# Variants of a minibinder against a Roadblock/LC7 protein

The target is a bacterial protein of the Roadblock/LC7 family.

Target sequence: MSLREQLTSMLEQVEGAFAVMLMGYDCIAIDEVQQGAAGFDVQTMAVEYGTVIKEIRRTIEVVGAGEMEEITITTANSRMIIRVLNDEFFAAFVLSKEGNLGKARYLLRAKALELVEAVG

The binder is a 68-residue miniprotein, starting from: NSSSRSRRLRRVEVKAAASISEKYIFTVTIFLLSPEAEPDAEVDILARELQARLRRILLRFLLRLAAQ

Predicted complex (target, then binder):
């Protein structure tokens, strides 16, 4: 199954999700699938949150608190959940406030190895 | 005791929040993998330091968003 097909299947399974993506820590998406009307620019939000994620990653390293596994960001309008796949990539869901965060978290964990293999 | 070379890991949860208005609210939850051998007291110290730093990061980011 291709990366695009994997991401599409994941997105379809999560109620209230607007997007799923695979990104590098340089804030560049390898691939992304969107659905529904989010009411704002999902791509711009992903880039801005990628900047925050990069800073969080650096801070965890400086403090020496452990290895980053998952980040959930909740704002007034949306939630984003990010799962570290390896030292080069992470995967993320963007959801409405009512979106099924638990299912998103589950799929990111369950598909992590398949996503890494699809990138190749 | 050569069998101890592999490190077992456990998940540690760290939460931070910042707000500058009803429109600009951020809550971040981070799960870390930390060695099981690390004493709880040491993990707690590092988690609190991380939480304080995360709150400052979130506040700076919120202020930038609000200025746009």
């Amino acid at each position: 199954m291709s990366l695009r097909e994997q991401l599409t299947s994941m997105l379809e399974q999560v109620e209230g999700a607007f997007a799923v993506m695979l990104m590098g820590y340089d804030c560049i998406a390898i691939d992304e699938v969107q659905q529904g009307a989010a009411g704002f620019d999902v791509q711009t939000m992903a880039v801005e949150y990628g900047t925050v994620i990069k800073e969080i990653r650096r801070t965890i390293e400086v403090v020496g608190a452990g290895e980053m596994e998952e980040i959930t960001i909740t704002t007034a309008n949306s939630r984003m959940i990010i799962r570290v796949l390896n030292d080069e990539f992470f995967a993320a869901f963007v959801l409405s406030k009512e979106g099924n965060l638990g299912k998103a978290r589950y799929l990111l964990r369950a598909k992590a190895l398949e996503l890494v293999e699809a990138v190749g | 005791n050569s069998s101890s070379r592999s490190r077992r890991l456990r998940r540690v949860e760290v939460k931070a929040a910042a707000s500058i208005s009803e429109k600009y609210i951020f809550t971040v939850t981070i799960f870390l993998l930390s060695p099981e051998a690390e004493p709880d007291a040491e993990v707690d110290i590092l988690a609190r330091e991380l939480q304080a730093r995360l709150r400052r990061i979130l506040l700076r980011f919120l202020l930038r968003l609000a200025a746009q």

The target's site consists mainly of an exposed strand, E67 to T75, and a helical face, E48 to V63, joined by a short loop around A65. The binder pairs its second strand with the target's strand and lays its helix against the helical face. All structures and effects here come from computational prediction, and real binding may differ.

1. The changes are L33A, L50P and L54A. Binder L33 pairs its backbone with target E67 and rests on E69, while L50 contacts target T59 and I60, and L54 meets I56. Computed binding is far weaker, so the starting design remains the incumbent. The variant cannot be placed reliably on the target. Proline probably disrupts the helix, though both alanines also remove nonpolar surface and may share the blame.

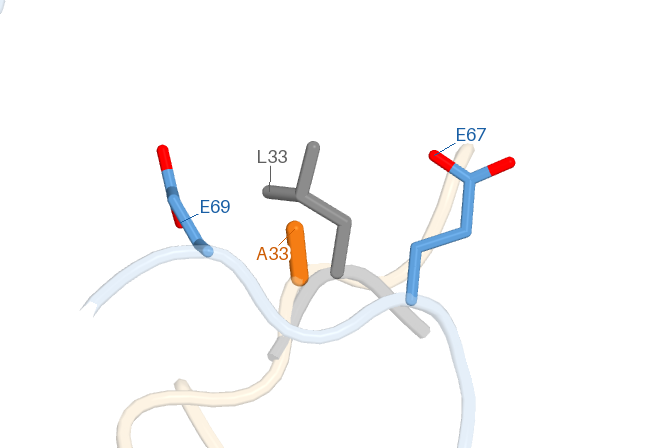
The L33A change near target E67 and E69, with the old side chain gray, the new one orange and target residues blue. The close-ups each come from a single predicted structure, whose polar contacts are dashed; the discussion ignores those that don't recur across predictions.

2. This round combines T27H, V28N and R53L. Binder T27 hydrogen-bonds through its backbone to target T74, V28 grazes I56 and I71 to I73, and R53 lies against T59 and V63. The variant is predicted to be a much weaker binder than the incumbent. With no dependable complex to inspect, I can only suspect the polar asparagine facing the target's isoleucines; the other changes could matter too.

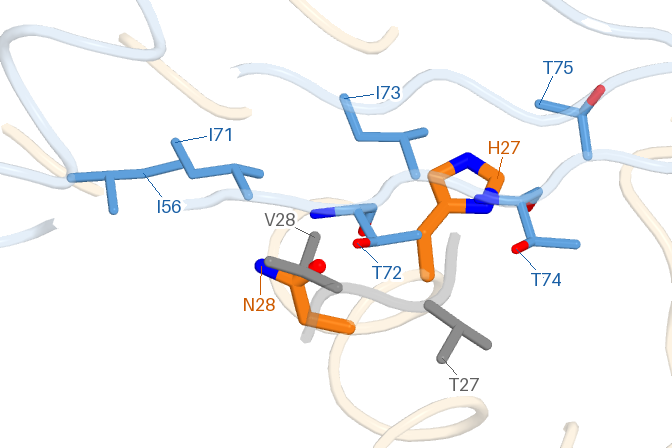
T27H and V28N, with target I56 and I71 to T75.

3. I30D alters a binder strand residue that sits against target I60 and I71. In short, binding is likely far worse. No clear docking arrangement emerges. The probable cause is that a carboxylate between two isoleucines must shed its water without finding a compensating partner, while the original hydrophobic contact is lost.

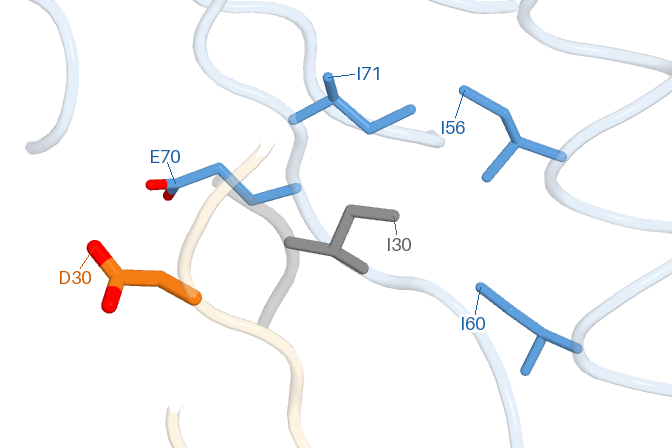
I30D among target I56, I60, E70 and I71.

4. V28Y puts an aromatic ring where the binder's valine lightly brushes target I56, I71, T72 and I73. The change likely disfavors complex formation by a wide margin, and the binder's placement becomes uncertain. My reading is that tyrosine is too large for the space between the target's helix and strand. Light contact need not mean spare room.

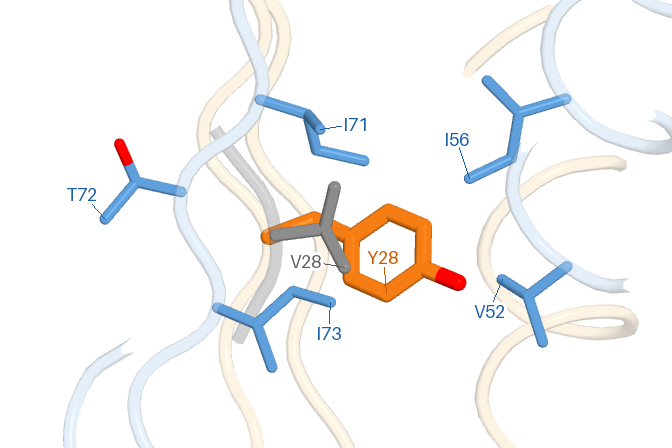
V28Y with target V52, I56 and I71 to I73.

5. T29I comes with L46Y. Binder T29 pairs its backbone with target T72, and L46, on the helix, rests on V63 and A65. Given these changes, the model expects greatly diminished binding and offers no trustworthy complex. Tyrosine may crowd the target's loop, or the threonine hydroxyl may matter, but this round cannot separate the two.

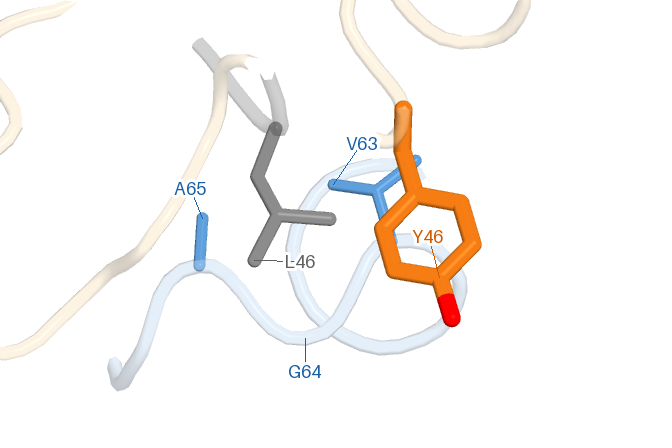
L46Y beside target V63, G64 and A65.

6. The binder is altered by I25P, at a strand position that only skims target T74, T75 and A76. Its modelled grip stays about as it was, and the change is not carried forward. Proline skims the same residues, and binder I30 adds a contact with target I56. Although proline usually suits strands poorly, this position is probably peripheral enough to accept it.

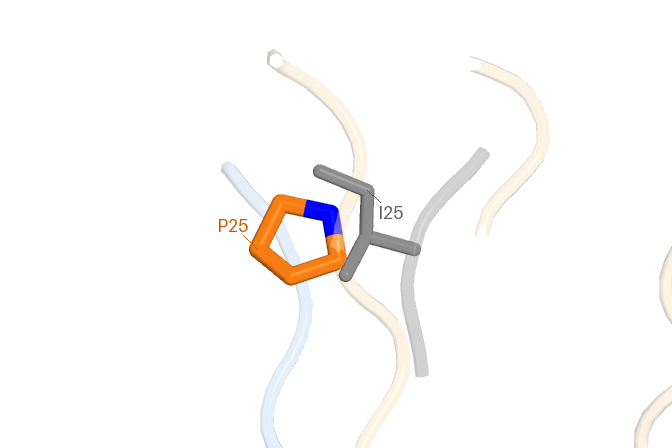
I25P, with no target residue close enough to be drawn.

7. L32A shortens a binder side chain nestled among target I60, A65, E67 and M68. The calculation gives much weaker binding. Alanine keeps only glancing contact with A65 and E67, and binder I30 loses its contact with target I71. Leucine seems to fill the corner where the target's helix turns into its strand, and a methyl group likely leaves that corner empty.

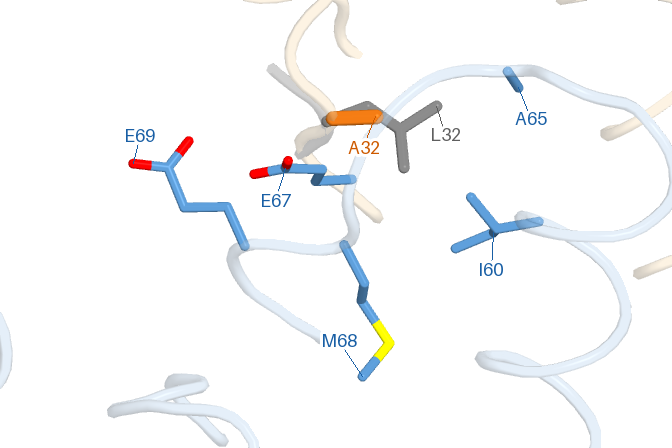
L32A with target I60, A65 and E67 to E69.

8. L32F replaces the same leucine, the one against target I60, A65, E67 and M68, with an aromatic residue. This variant is the stronger binder in the prediction and becomes the incumbent. The phenylalanine itself merely grazes target A65 and G66, and the binder shifts. Binder K23 gains a backbone hydrogen bond to target A76 and Y24 meets T75, while the F26 contact with T75 and the T27 bond to T74 go. Binder R11 leaves the like-charged target R109, though binder E13 approaches target E69. The ring's own contacts do not explain the gain, which may come from the new seating.

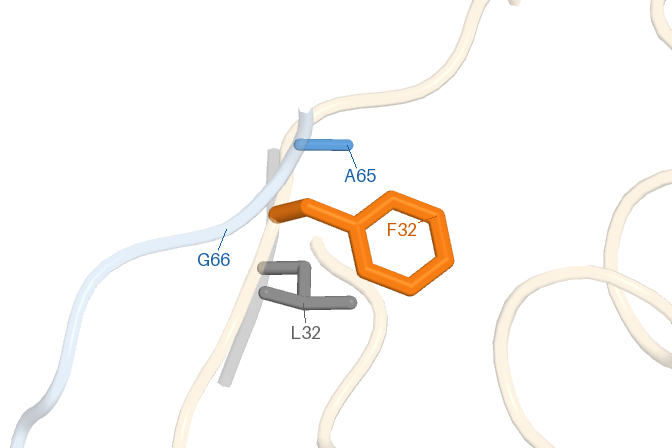
L32F near target A65 and G66, with the old binder laid onto the new pose.

9. I25M is paired with R60P. In the incumbent, binder I25 makes a backbone hydrogen bond to target T74, and R60 forms a salt bridge with target E55. The upshot is likely far worse binding. Methionine only brushes T74 to A76, and proline makes no lasting contact. The binder shifts, gaining some strand contacts but losing the R11 salt bridge to target E69 and the K23 bond to A76. A proline-distorted helix is my first suspect, though neither change is isolated.

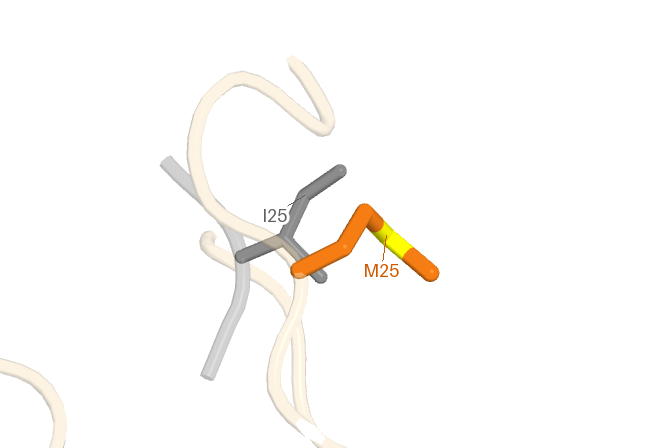
I25M, with the old binder laid onto the new pose and no target residue near enough to draw.

10. This round makes F32L, L46K and L54V. Binder F32 grazes target A65 and G66, L46 rests on A65, and L54 contacts I56 and T59. Together the changes likely favor complex formation, and all three pass into the new incumbent. The binder shifts again, and L32 returns to target I60, A65, E67 and M68. V54 keeps I56, while K46 lies along V63 to A65 and hydrogen-bonds to the G64 backbone. Lysine plausibly suits this loop, offering a nonpolar stem and a polar tip. Since position 32 has reverted, the advantage over the start belongs to L46K and L54V as a pair.

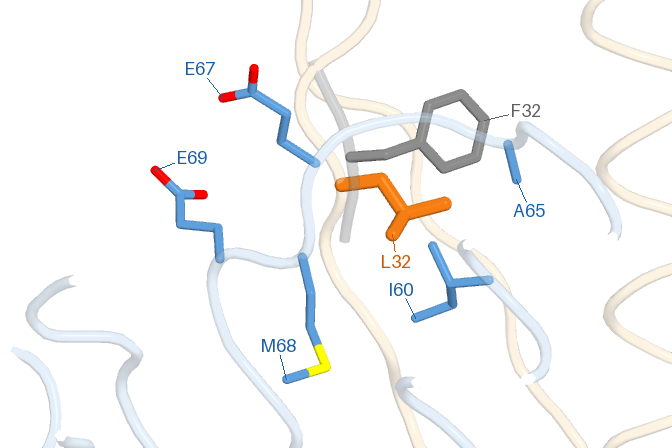
F32L with target I60, A65 and E67 to E69, the old binder laid onto the new pose.

11. Next come T27Y, K46I and L50Y. Binder T27 pairs with the backbone of target T74, K46 holds the loop around G64, and L50 sits on T59 and I60. The model expects sharply diminished binding and finds no convincing placement. Isoleucine cannot make lysine's side-chain hydrogen bond, and tyrosine at 50 may wedge the helices apart, but any of the three could contribute.

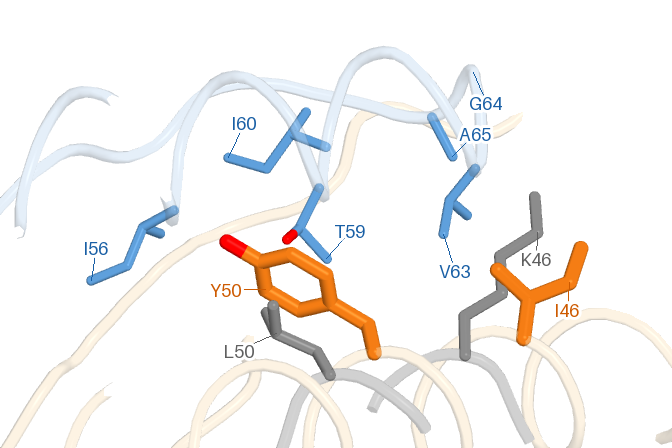
L50Y and K46I with target I56, T59, I60 and V63 to A65.

12. The binder takes V28R, L32D and F61Y. Its V28 now rests on target I73, L32 occupies the corner by I60, A65, E67 and M68, and F61 touches V52. Its predicted grip is greatly loosened, leaving no reliable structure to read. Two charges facing largely nonpolar surface are the likely trouble, and the effect of the added hydroxyl at 61 cannot be judged.

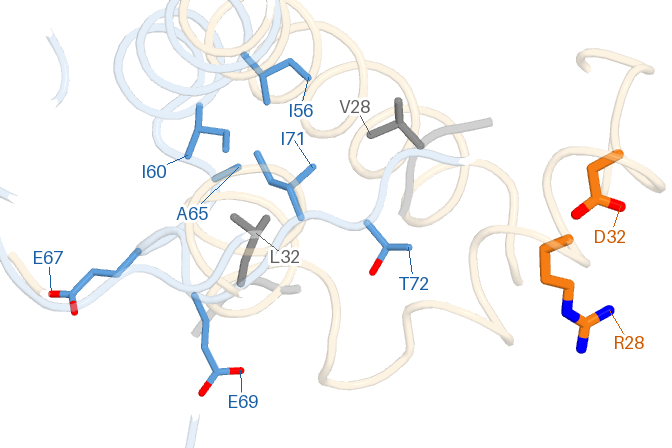
L32D and V28R near target I56, I60, A65 and I71, with the variant laid onto the earlier design's pose.

13. F26I and S34V lie toward opposite ends of the binder's pairing strand. F26 contacts target Y49 and T75, and S34 just reaches A65. Computed binding is tighter, and this variant becomes the incumbent. I26 settles on target I73 and T75, while V34 brushes A65 and G66. Binder L50 gains target A65, and L32 gives up E67 and M68. Both new residues are β-branched and may stabilize the strand, so neither earns the credit alone.

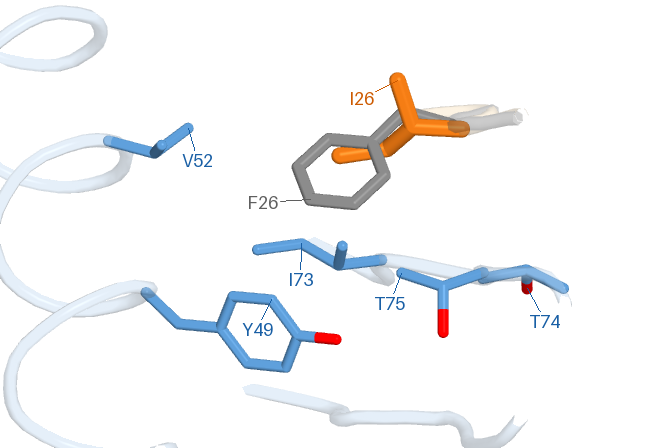
F26I with target Y49, V52 and I73 to T75.

14. R11N removes a charge from the binder's first strand, where arginine forms a salt bridge with target E69 but also lies near target R109. The variant is predicted to be neither appreciably stronger nor weaker, and the incumbent stays. Asparagine hardly reaches E69; elsewhere, binder L32 regains target M68 and I30 loses I71. Perhaps losing an attraction and a repulsion together roughly cancels.

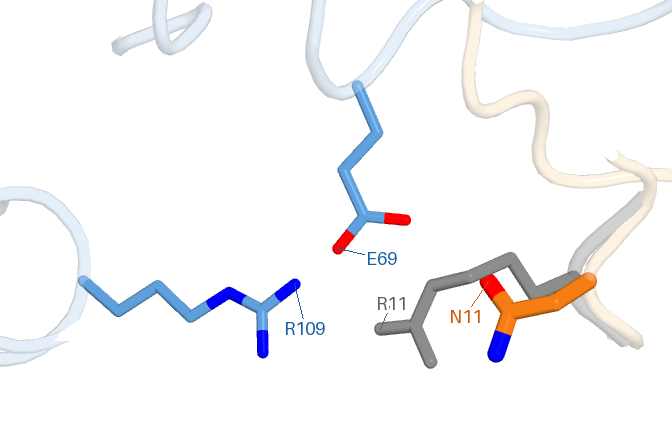
R11N beside target E69 and R109.

15. R11D reverses the charge of that same arginine, which bridges to target E69 close to R109. There is likely no real change in binding, so arginine is kept. Aspartate sits near the like-charged E69, and binder L32 again picks up target M68. With positive, neutral and negative residues faring alike, I infer that this position contributes little, possibly because water screens the charges.

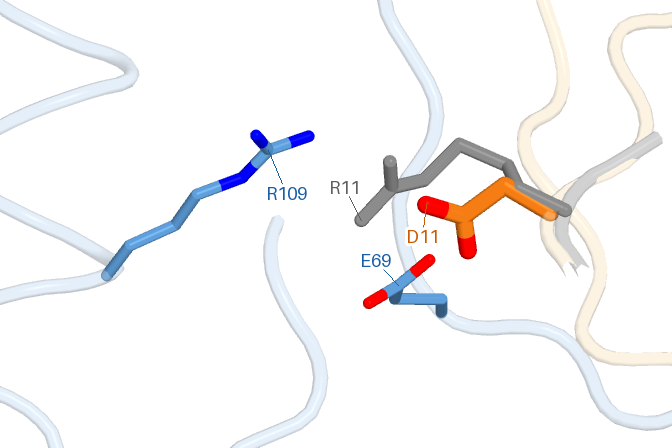
R11D beside target E69 and R109.

16. L33R introduces a positive charge where the binder's leucine rests on target E69 and pairs its backbone with E67. This likely leaves complex formation essentially unaffected, and it is not adopted. Arginine keeps both interactions, and binder L32 adds target M68. No salt bridge appears despite the neighboring glutamates, which may be why the charge brings no evident benefit.

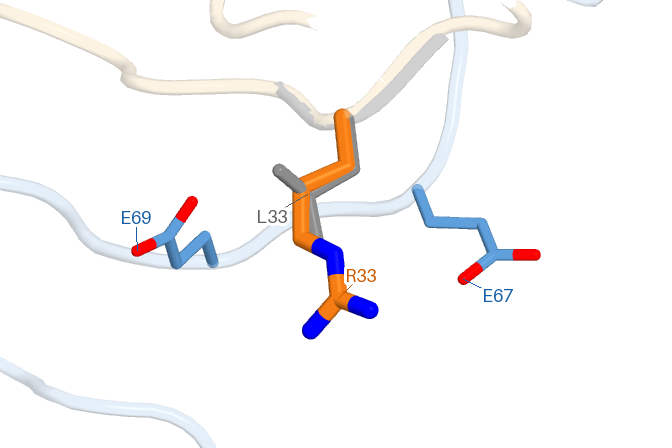
L33R with target E67 and E69.

17. L33V puts a shorter, branched side chain in place of that leucine, with its E69 contact and backbone bond to target E67. The model expects binding that is about unaltered, and the incumbent stands. Valine preserves the bond and touches both glutamates, while binder L32 gains target M68. The backbone pairing, shared by leucine, arginine and valine, seems to matter more here than the side chain.

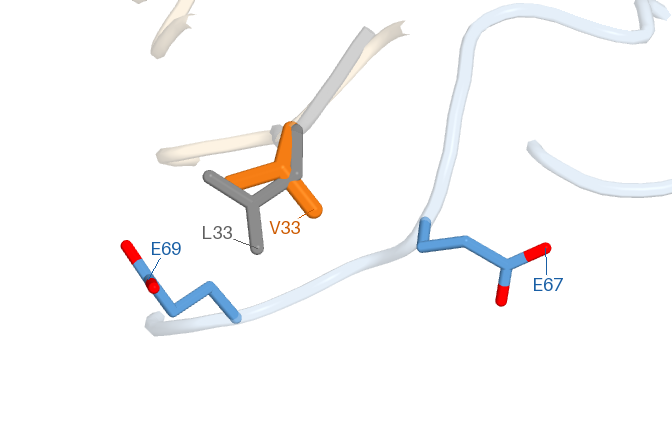
L33V with target E67 and E69.

The best design overall is the round 13 variant, which carries F26I, S34V, L46K and L54V. It is predicted to bind far better than the start, with a confidently modelled interface.

Its sequence: NSSSRSRRLRRVEVKAAASISEKYIITVTIFLLVPEAEPDAEVDIKARELQARVRRILLRFLLRLAAQ

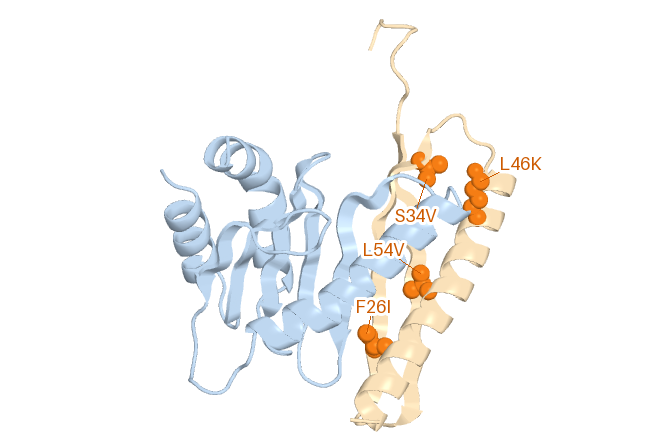
The whole final complex, with the target pale blue, the binder pale orange and side chains that differ from the start as orange spheres.

The predictions favor a binder that extends the target's sheet, with the backbones of binder residues 27, 29, 31 and 33 pairing along target T74 to E67. The intervening side chains should be nonpolar and well fitted: isoleucine at 26 against target I73 and T75, a compact valine at 28 against I73, isoleucine at 30 against I56 and I71, and a substantial hydrophobe at 32. Leucine there reaches I60 and A65, while phenylalanine is accepted with a shifted pose.

On the binder's helix, the favored design uses L50, V54, I57 and F61 to cover the target's helical face, with E49 and R53 against target V63. K46 reaches the backbone of the target's loop, although its predicted benefit is seen only together with V54, as that of I26 is with V34.

The predictions argue against aspartate at 30, tyrosine at 28 and alanine at 32. Less directly, because the changes come in groups, they also warn against prolines in the helix, tyrosines at 46 or 50, and polar or charged residues at 28 and 32. Binder positions 11, 25 and 33 tolerate the single substitutions tried, and adjusting charge near target E69 brings no predicted gain.